User: My target is an RNase III domain-containing protein from Talaromyces stipitatus, possibly just one domain of it. Where does my antibody Fv sit on it?

Target: MDCNSVEGIIGYTFNDRELLAKALHQTQNKRLALLGDKVVALVLIDSWYQTGTSCSAGSSLLQHSASNEAMAHQEDKTHLKDTVCLNSHQAQSIHGLATNFEAVVGAVWIDCGKDLQTLEKVIRQLYTY

Starting Fv: VH: QVQLKQSDAELVKPGASVKISCKASGYTFTNPAIHWVKQKPEQGLDWIGYIDLDNGRTKYNEKFKDKVTLTADKSSSTASMHLNSLTSEDSAVYFCKRYGGPNDYWGQGTTLTVSS VL: DILMTQSHKFMSTSVGDRVSITCKASQDVYSYVAWYQQKPGRSPKVLIYSASSRLTGVPDRFTGSGSGTDFTLTISNVQSEDLTDYFCQQNLKQPETFGVGTKLELK

Co-folded model of the target and the binder:
């Protein structure tokens, strides 16, 4: 899937298209995925804080919603996995699929200037798709 | 369904300005950005830039930065492209388009003719 | 800017034939190429995205191939409605750039 297709899926238009392209290439996207992992956690915990529920509820939300398995499921639903160029040593594993999700989120975080409202919209779009 | 309806064809004199509009409807999974493309016969297509209908954010191809201004009216879901200081080189068909996954959605095109 | 070059402006073919339209990028665009069809007086229409993925509803006689810098749109069993304009587009980098097109004509 090309960059235009991904922008249509996530509802965000990049200022730096090369950043999105980097996120979609598994050999180049690990640092973006590491960043995106923390951004997803931040958005989830920010929402949790408004609920007033216990810290154990918040920790459970992070563990369940941000797992590689949960993110891989969302990549399947959005067809985001179809845009990934995997090297010959990587199957389309649950870990690899979650990395693409996180890498795209990390790319949005940088490109949008760290705007939480933008990230909340993008993450919501990916989860509800 | 996403639909894009553009304003009618324009015939204008050199040196004038013109505004071409693009009204969007059918928003669900669609990126709010409206992209603009110029098509001259036998010269192909040029990407002009985009405007985000929700927040007004723009990006321009440097080739058009001094020629084009993009605006948006969120309440009417309408993007507008203003072309200034028109010359015969601006005569073309102008399209707006929107991305919604692998497919994209194009307006019907607006023919601009700049003639003395 | 990334230049997309279609070496043939016109190609002659017959109904039922197999034809291949080529497109070359001035630098590596990976698989970030789309193929468009445009009939006279109409807006462009996506046929192929990501170099080789056919859009839902596009006949299977349309096949995209290639990666890197060299891309091909192949039309098998050409139909009379296929005798129109085709162009490639890269969307790796902005500005997005398009080939000038190849017009398929009846031989």
């Amino acid at each position: 899937m090309d960059c235009n297709s991904v922008e249509g899926i996530i509802g965000y238009t990049f200022n730096d298209r090369e950043l999105l392209a980097k996120a979609l290439h598994q050999t180049q996207n690990k640092r973006l995925a590491l960043l995106g992992d923390k951004v997803v956690a931040l958005v989830l915990i920010d929402s949790w804080y408004q609920t007033g529920t216990s810290c154990s509820a918040g920790s459970s939300l992070l563990q369940h919603s941000a797992s590689n398995e949960a993110m891989a499921h969302q990549e399947d639903k959005t067809h985001l996995k179809d845009t990934v160029c995997l090297n010959s040593h990587q199957a389309q594993s649950i870990h690899g699929l979650a990395t693409n999700f996180e890498a795209v989120v990390g790319a949005v975080w940088i490109d949008c200037g760290k705007d939480l409202q933008t990230l909340e919209k993008v993450i919501r779009q990916l989860y509800t798709y | 369904q996403v639909q894009l309806k553009q304003s009618d064809a324009e015939l204008v004199k050199p040196g004038a300005s013109v505004k071409i509009s693009c009204k969007a409807s059918g928003y669900t999974f669609t990126n709010p950005a409206i992209h603009w493309v110029k098509q001259k016969p036998e010269q192909g297509l040029d990407w002009i830039g985009y405007i985000d209908l929700d927040n007004g954010r723009t990006k321009y191809n440097e080739k058009f930065k001094d020629k084009v201004t993009l605006t948006a009216d969120k309440s009417s879901s309408t993007a507008s492209m203003h072309l200034n200081s028109l010359t015969s080189e601006d005569s073309a068909v102008y399209f707006c388009k929107r991305y919604g996954g692998p497919n994209d959605y194009w307006g019907q095109g607006t023919t601009l003719t700049v003639s003395s | 800017d990334i230049l997309m070059t279609q070496s043939h402006k016109f190609m002659s073919t017959s109904v039922g034939d197999r034809v291949s339209i080529t497109c070359k990028a001035s630098q590596d665009v990976y698989s970030y190429v789309a193929w468009y069809q445009q009939k006279p007086g109409r807006s462009p229409k996506v046929l192929i995205y990501s170099a080789s993925s056919r859009l839902t509803g596009v006949p299977d006689r349309f096949t995209g191939s290639g990666s890197g810098t060299d891309f091909t749109l192949t039309i098998s069993n050409v139909q009379s409605e296929d005798l129109t304009d085709y162009f490639c587009q890269q969307n790796l980098k902005q500005p997005e750039t398009f080939g000038v097109g190849t017009k398929l004509e009846l031989k």

Advisor: Mainly on the N-terminal helices and loops, from Met1 to His25, with further contacts near Lys121 and Gln125. Numbering runs sequentially along each chain. Antibody residues are marked heavy or light, and all others are the target's. Every structure and binding effect here is a computational prediction, with no experiment behind it.

User: Heavy Asn31 in CDR-H1 hydrogen-bonds to Thr13 and the backbones of Glu7 and Tyr12, and rests against Glu7 and Gly11. Is binding worse after heavy Asn31 to Val?

Advisor: Yes, it is predicted to bind worse. The mutant has no reliable pose, but valine's side chain cannot hydrogen-bond, which probably matters in so polar a spot.

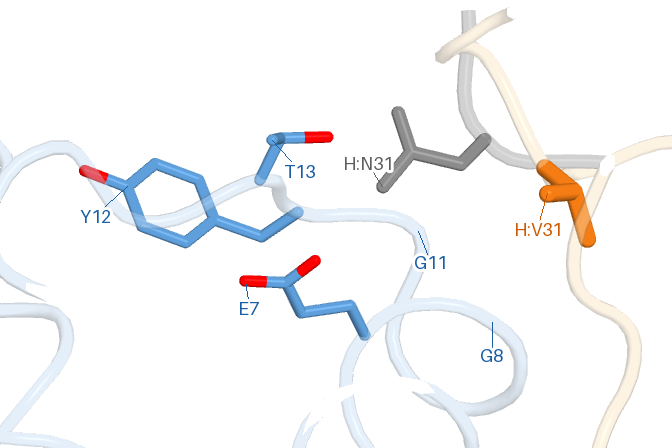
Heavy Asn31 to Val near Glu7, Tyr12 and Thr13, with the old side chain gray, the new one orange and target residues blue. Each close-up shows one of several predicted models, with close polar atoms joined by dashes; the discussion ignores those that don't recur across predictions.

User: Heavy Lys59 in CDR-H2 hydrogen-bonds to the Asn15 backbone. How do you rate heavy Lys59 to Arg?

Advisor: Negative for predicted affinity, most likely. The pose is uncertain. The charge is preserved, so arginine's broader tip may be the difficulty.

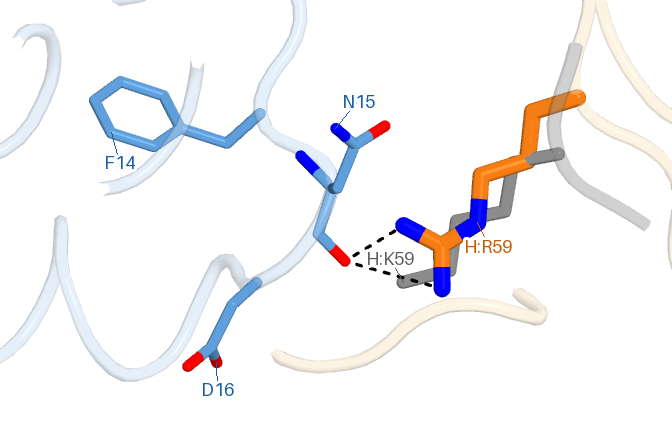
Heavy Lys59 to Arg beside Phe14, Asn15 and Asp16.

User: Is heavy Asn31 to Gln tolerated, at that same site by Glu7, Tyr12 and Thr13?

Advisor: No, predicted affinity is lost, and no dependable pose emerges. Glutamine keeps the amide but adds a carbon. Together with valine, this suggests the site needs both asparagine's polarity and its length.

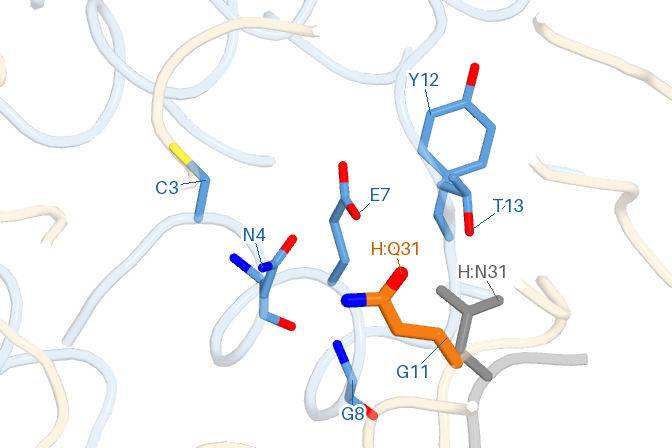
Heavy Asn31 to Gln, laid onto the earlier pose, near Glu7, Tyr12 and Thr13.

User: Heavy Arg57 in CDR-H2 hydrogen-bonds to Asn15 and the Thr13 backbone. Keep, cut or indifferent on heavy Arg57 to His?

Advisor: Cut; modelled binding worsens. The placement is too uncertain to read contacts from, though histidine may be too short to serve both partners. The starting design remains the current lead.

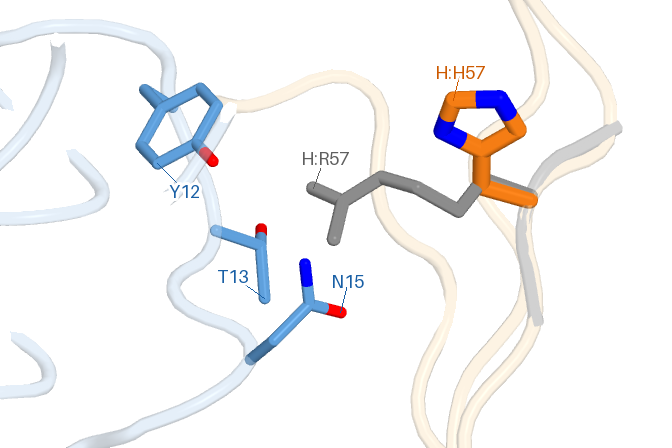
Heavy Arg57 to His, laid onto the earlier pose, near Tyr12, Thr13 and Asn15.

User: Heavy Pro102 in CDR-H3 only grazes Ser5. Is binding gained or reduced with heavy Pro102 to Leu?

Advisor: Gained, by prediction, so this mutant becomes the current lead. Leucine brushes Met1, Ser5 and Ile9, and heavy Gly101 gains a backbone-to-backbone hydrogen bond with Gly8. Removing proline's constraint may let the loop settle against the helix.

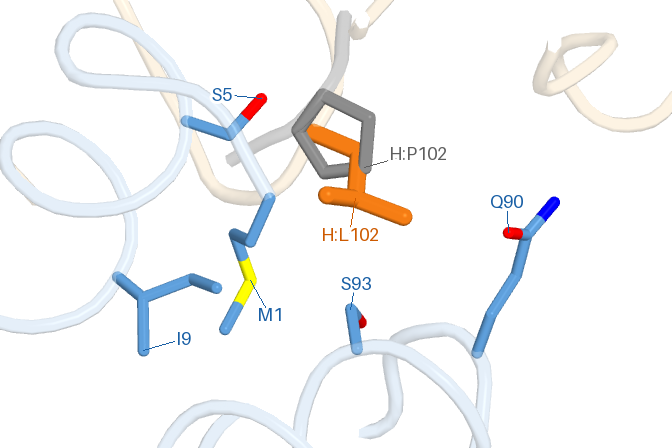
Heavy Pro102 to Leu near Met1, Ser5 and Ile9, with the old binder laid onto the new pose.

User: Light Gln94 in CDR-L3 lies against Arg17. Does light Gln94 to Asp bind worse than the current lead?

Advisor: No, it is predicted to bind about the same, and is not carried forward. Aspartate adds a salt bridge with Arg17, and light Tyr32 meets Ala21. The cost of taking the charges out of water may cancel the bridge's benefit.

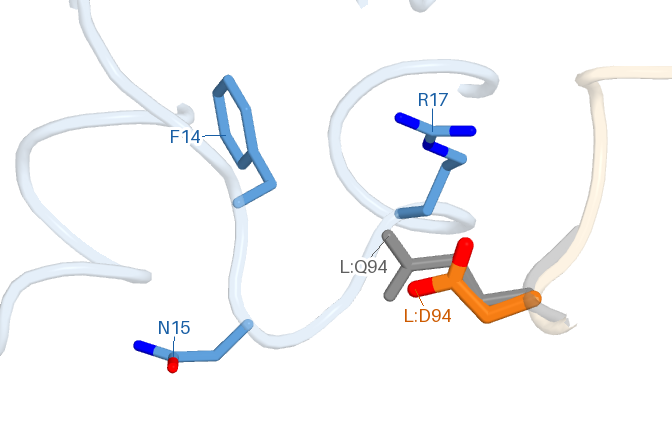
Light Gln94 to Asp beside Phe14, Asn15 and Arg17.

User: Light Tyr32 in CDR-L1 presses on Asp2. Is light Tyr32 to His positive, negative or null?

Advisor: Positive, most likely, and the predicted gain is large. This is now the current lead. Histidine keeps the Asp2 contact, adds Leu24 and hydrogen-bonds to the Cys3 backbone. Heavy Leu102 settles on Ile9 and light Asn91 bonds to the Asn4 backbone, although light Lys93 loses its salt bridge with Glu18. The smaller ring plausibly allows a closer fit.

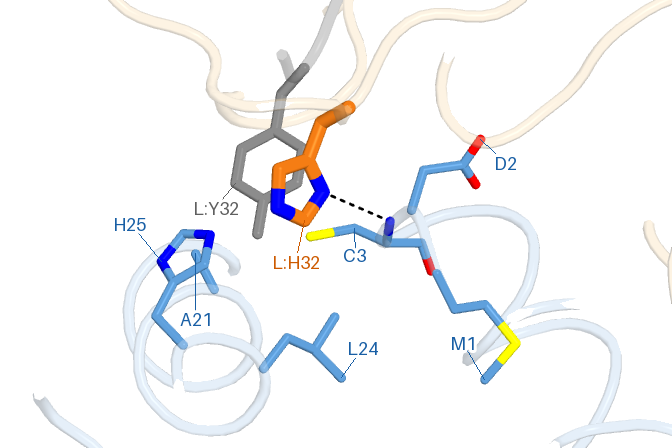
Light Tyr32 to His among Asp2, Cys3 and Leu24.

User: Light Leu92 in CDR-L3 lightly contacts Cys3, Arg17, Ala21 and His25. Is light Leu92 to Trp tolerated?

Advisor: No, computed affinity drops. Tryptophan does sit against Ala21, so the contacts leave the loss unexplained. Its bulk may be awkward here.

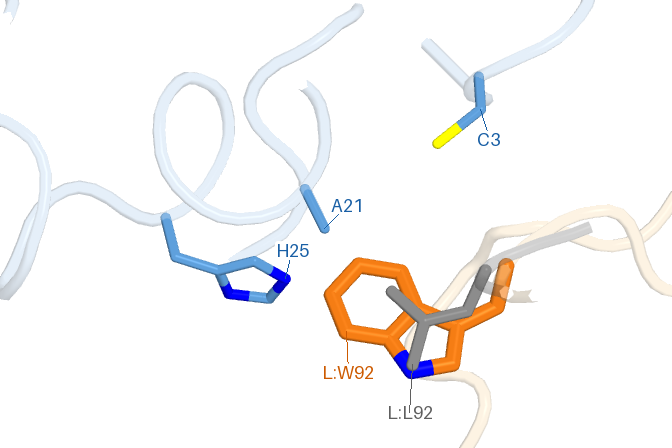
Light Leu92 to Trp near Cys3, Ala21 and His25.

User: Light Ser50 in CDR-L2 touches Met1 and forms hydrogen bonds involving its own backbone and Asp2's. What is your call on light Ser50 to Arg?

Advisor: Cut; predicted binding worsens greatly. Arginine stays on Asp2 and stretches to Asp82 and Thr83, but the Met1 contact goes. So do the bond from light His32 to Cys3, the bond from heavy Tyr50 to the Phe14 backbone, and heavy Leu102's packing on Ile9. The long side chain seems to disturb the fit around the N-terminus.

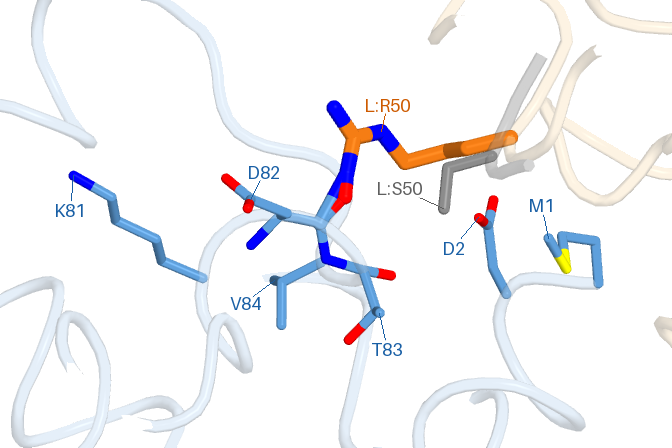
Light Ser50 to Arg near Met1, Asp2, Asp82 and Thr83.

User: Heavy Tyr99 in CDR-H3 contacts and hydrogen-bonds to Asn4, light Tyr30 in CDR-L1 rests on His25, and light Gln94 on Arg17. Is binding gained or reduced with heavy Tyr99 to Leu, light Tyr30 to Ser and light Gln94 to Asp together?

Advisor: Reduced, by a large predicted margin. The antibody takes a different pose, and none of the new residues holds a lasting contact. The aspartate alone was neutral earlier, so shrinking one or both tyrosines may be involved, but this mutant cannot separate the swaps.

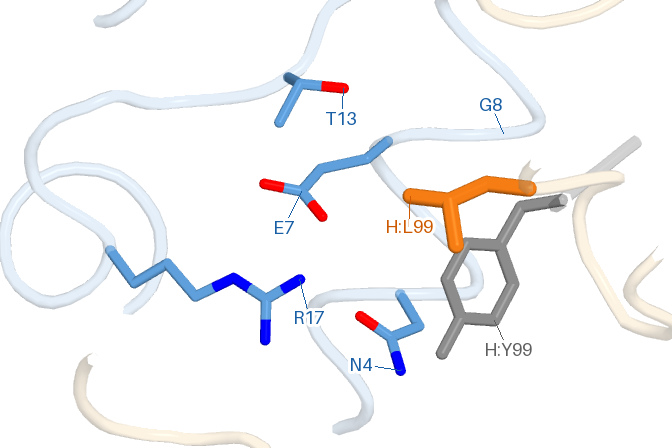
Heavy Tyr99 to Leu near Asn4, Glu7 and Gly8.

User: Light Val33 in CDR-L1 skims Asp2, and light Gln94 meets Arg17. Light Asn91 in CDR-L3 lies against Asp2 and Asn4, bonds to the Cys3 and Asn4 backbones, and bonds to Arg17 through its own backbone. Is binding worse with light Val33 to Ala, light Asn91 to Ser and light Gln94 to Glu?

Advisor: Yes, it is expected to bind worse. Alanine and glutamate make much the same contacts as their predecessors, while serine keeps only the bond to Arg17. A weaker hold on Asp2 through Asn4 is a plausible cause, though no swap is isolated.

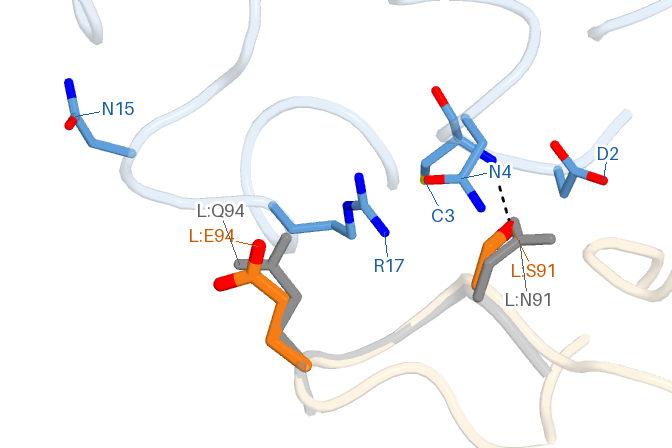
Light Asn91 to Ser and light Gln94 to Glu near Asp2, Cys3, Asn4 and Arg17.

User: How do you rate light Gln94 to Arg, at that same contact with Arg17?

Advisor: Null, most likely, for predicted affinity, so the current lead stays. Arginine forms a salt bridge with Glu7 and bonds to the Phe14 backbone, but sits near Arg17's like charge, and several heavy-chain contacts with Thr13 through Asn15 disappear. The gains and losses appear to balance.

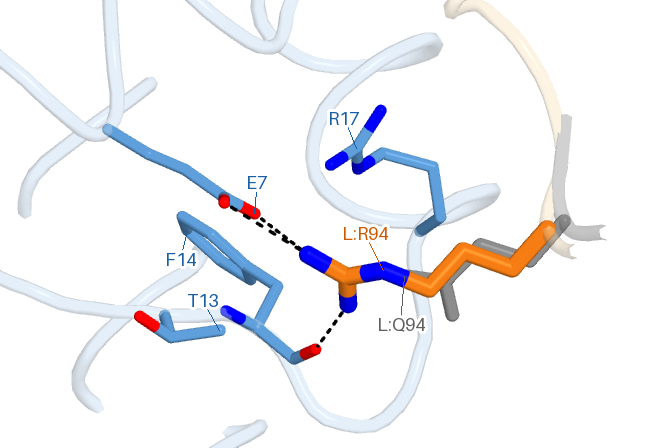
Light Gln94 to Arg near Glu7, Phe14 and Arg17.

User: In CDR-H3, heavy Tyr99 holds Asn4, heavy Gly101 bonds to the Gly8 backbone and heavy Leu102 leans on Ile9. Are heavy Tyr99 to Arg, heavy Gly101 to Leu and heavy Leu102 to Trp tolerated together?

Advisor: No, much predicted affinity is lost. The pose shifts: arginine touches Asn4 without a hydrogen bond, leucine lands on Tyr129 and tryptophan on Gln90. Heavy Arg57 also loses its bond to Asn15. The combined bulk may push the loop off the helix.

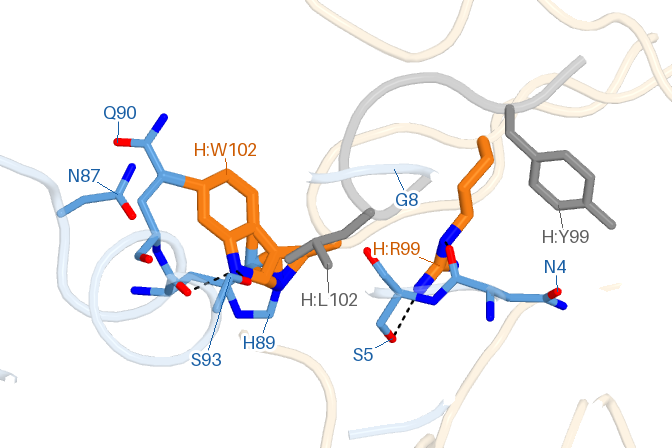
Heavy Leu102 to Trp and heavy Tyr99 to Arg near Asn4, Gly8 and Gln90.

User: Light Asn91 grips Asp2 through Asn4 and bonds to Arg17. Keep, cut or indifferent on light Asn91 to His?

Advisor: Cut; modelled binding worsens sharply. Histidine bonds to Asp2, Asn4 and Arg17, and salt bridges appear elsewhere. However, this position's bonds to the Cys3 and Asn4 backbones vanish, as does the one from light His32 to Cys3. Those backbone bonds may be worth more than their replacements.

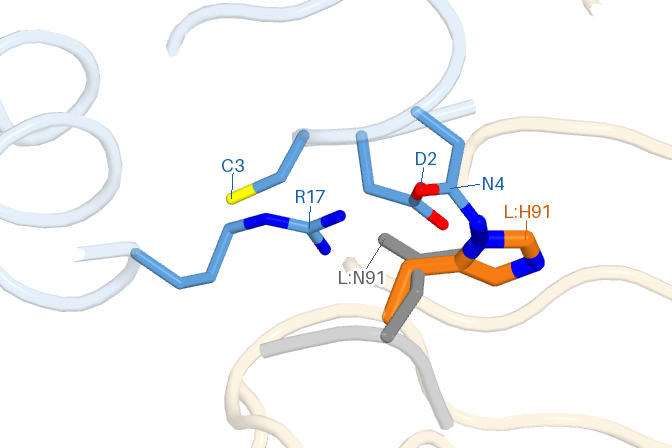
Light Asn91 to His among Asp2, Cys3, Asn4 and Arg17.

User: Heavy Tyr99 bonds to Asn4, light Ala34 in CDR-L1 makes no stable contact, and light Tyr49 in the framework grazes Asp2 and Ser5. Is binding gained or reduced with heavy Tyr99 to Leu, light Ala34 to Gln and light Tyr49 to Thr?

Advisor: Gained, by prediction, making this the current lead. Leucine rests on Asn4 without a hydrogen bond, threonine still grazes Asp2 and Ser5, and glutamine both contacts and bonds to Asp2. Light Asn91 bonds to Asp2 too, while some heavy-chain contacts with Thr13 through Asn15 are lost. Better pairing with Asp2 could explain the gain, but the credit belongs to the set.

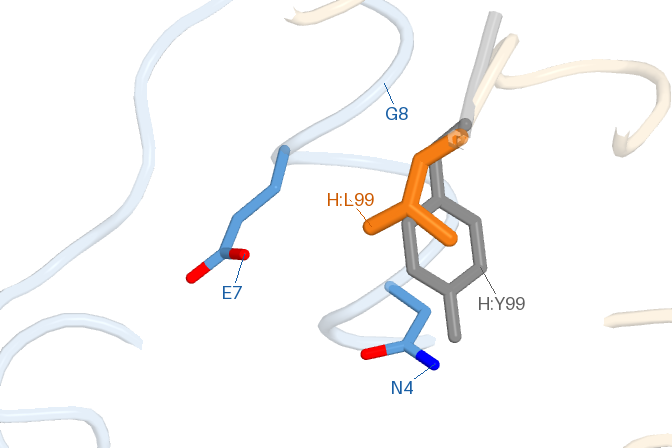
Heavy Tyr99 to Leu beside Asn4, Glu7 and Gly8.

User: Which design is best overall?

Advisor: That last mutant, carrying heavy Tyr99 to Leu, heavy Pro102 to Leu, light Tyr32 to His, light Ala34 to Gln and light Tyr49 to Thr. It is predicted to bind far better than the start, with a confidently modelled interface.

Final Fv: VH: QVQLKQSDAELVKPGASVKISCKASGYTFTNPAIHWVKQKPEQGLDWIGYIDLDNGRTKYNEKFKDKVTLTADKSSSTASMHLNSLTSEDSAVYFCKRLGGLNDYWGQGTTLTVSS VL: DILMTQSHKFMSTSVGDRVSITCKASQDVYSHVQWYQQKPGRSPKVLITSASSRLTGVPDRFTGSGSGTDFTLTISNVQSEDLTDYFCQQNLKQPETFGVGTKLELK

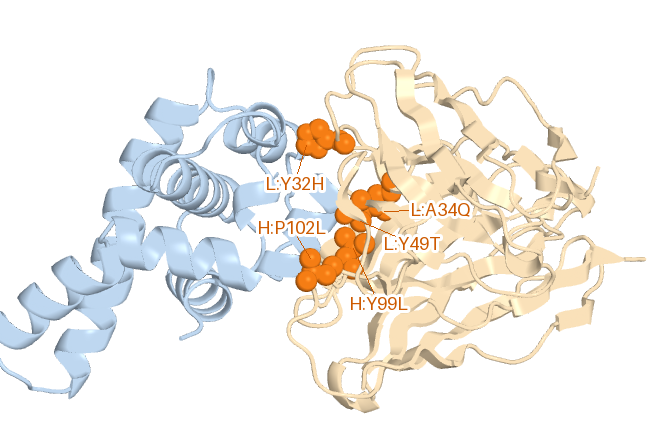
The final complex, with the target pale blue, the binder pale orange and changed side chains as orange spheres.

User: So what does this target want from a binder?

Advisor: The predictions favor a close polar fit around Asp2, Cys3 and Asn4, with histidine at light 32, a small serine at light 50 and asparagine at light 91. Glutamine at light 34 and leucine at heavy 99 also suit this patch, at least alongside threonine at light 49. Along Glu7 through Asn15, they favor keeping heavy Asn31 and Arg57 as hydrogen-bonding partners, lysine over arginine at heavy 59, and leucine over proline at heavy 102.

They disfavor bulkier side chains at light 50, 91 and 92, and enlarging several CDR-H3 residues at once. Neither charge helps at light 94, so a new salt bridge alone is a poor reason for a swap, especially if it costs hydrogen bonds to the target's backbone.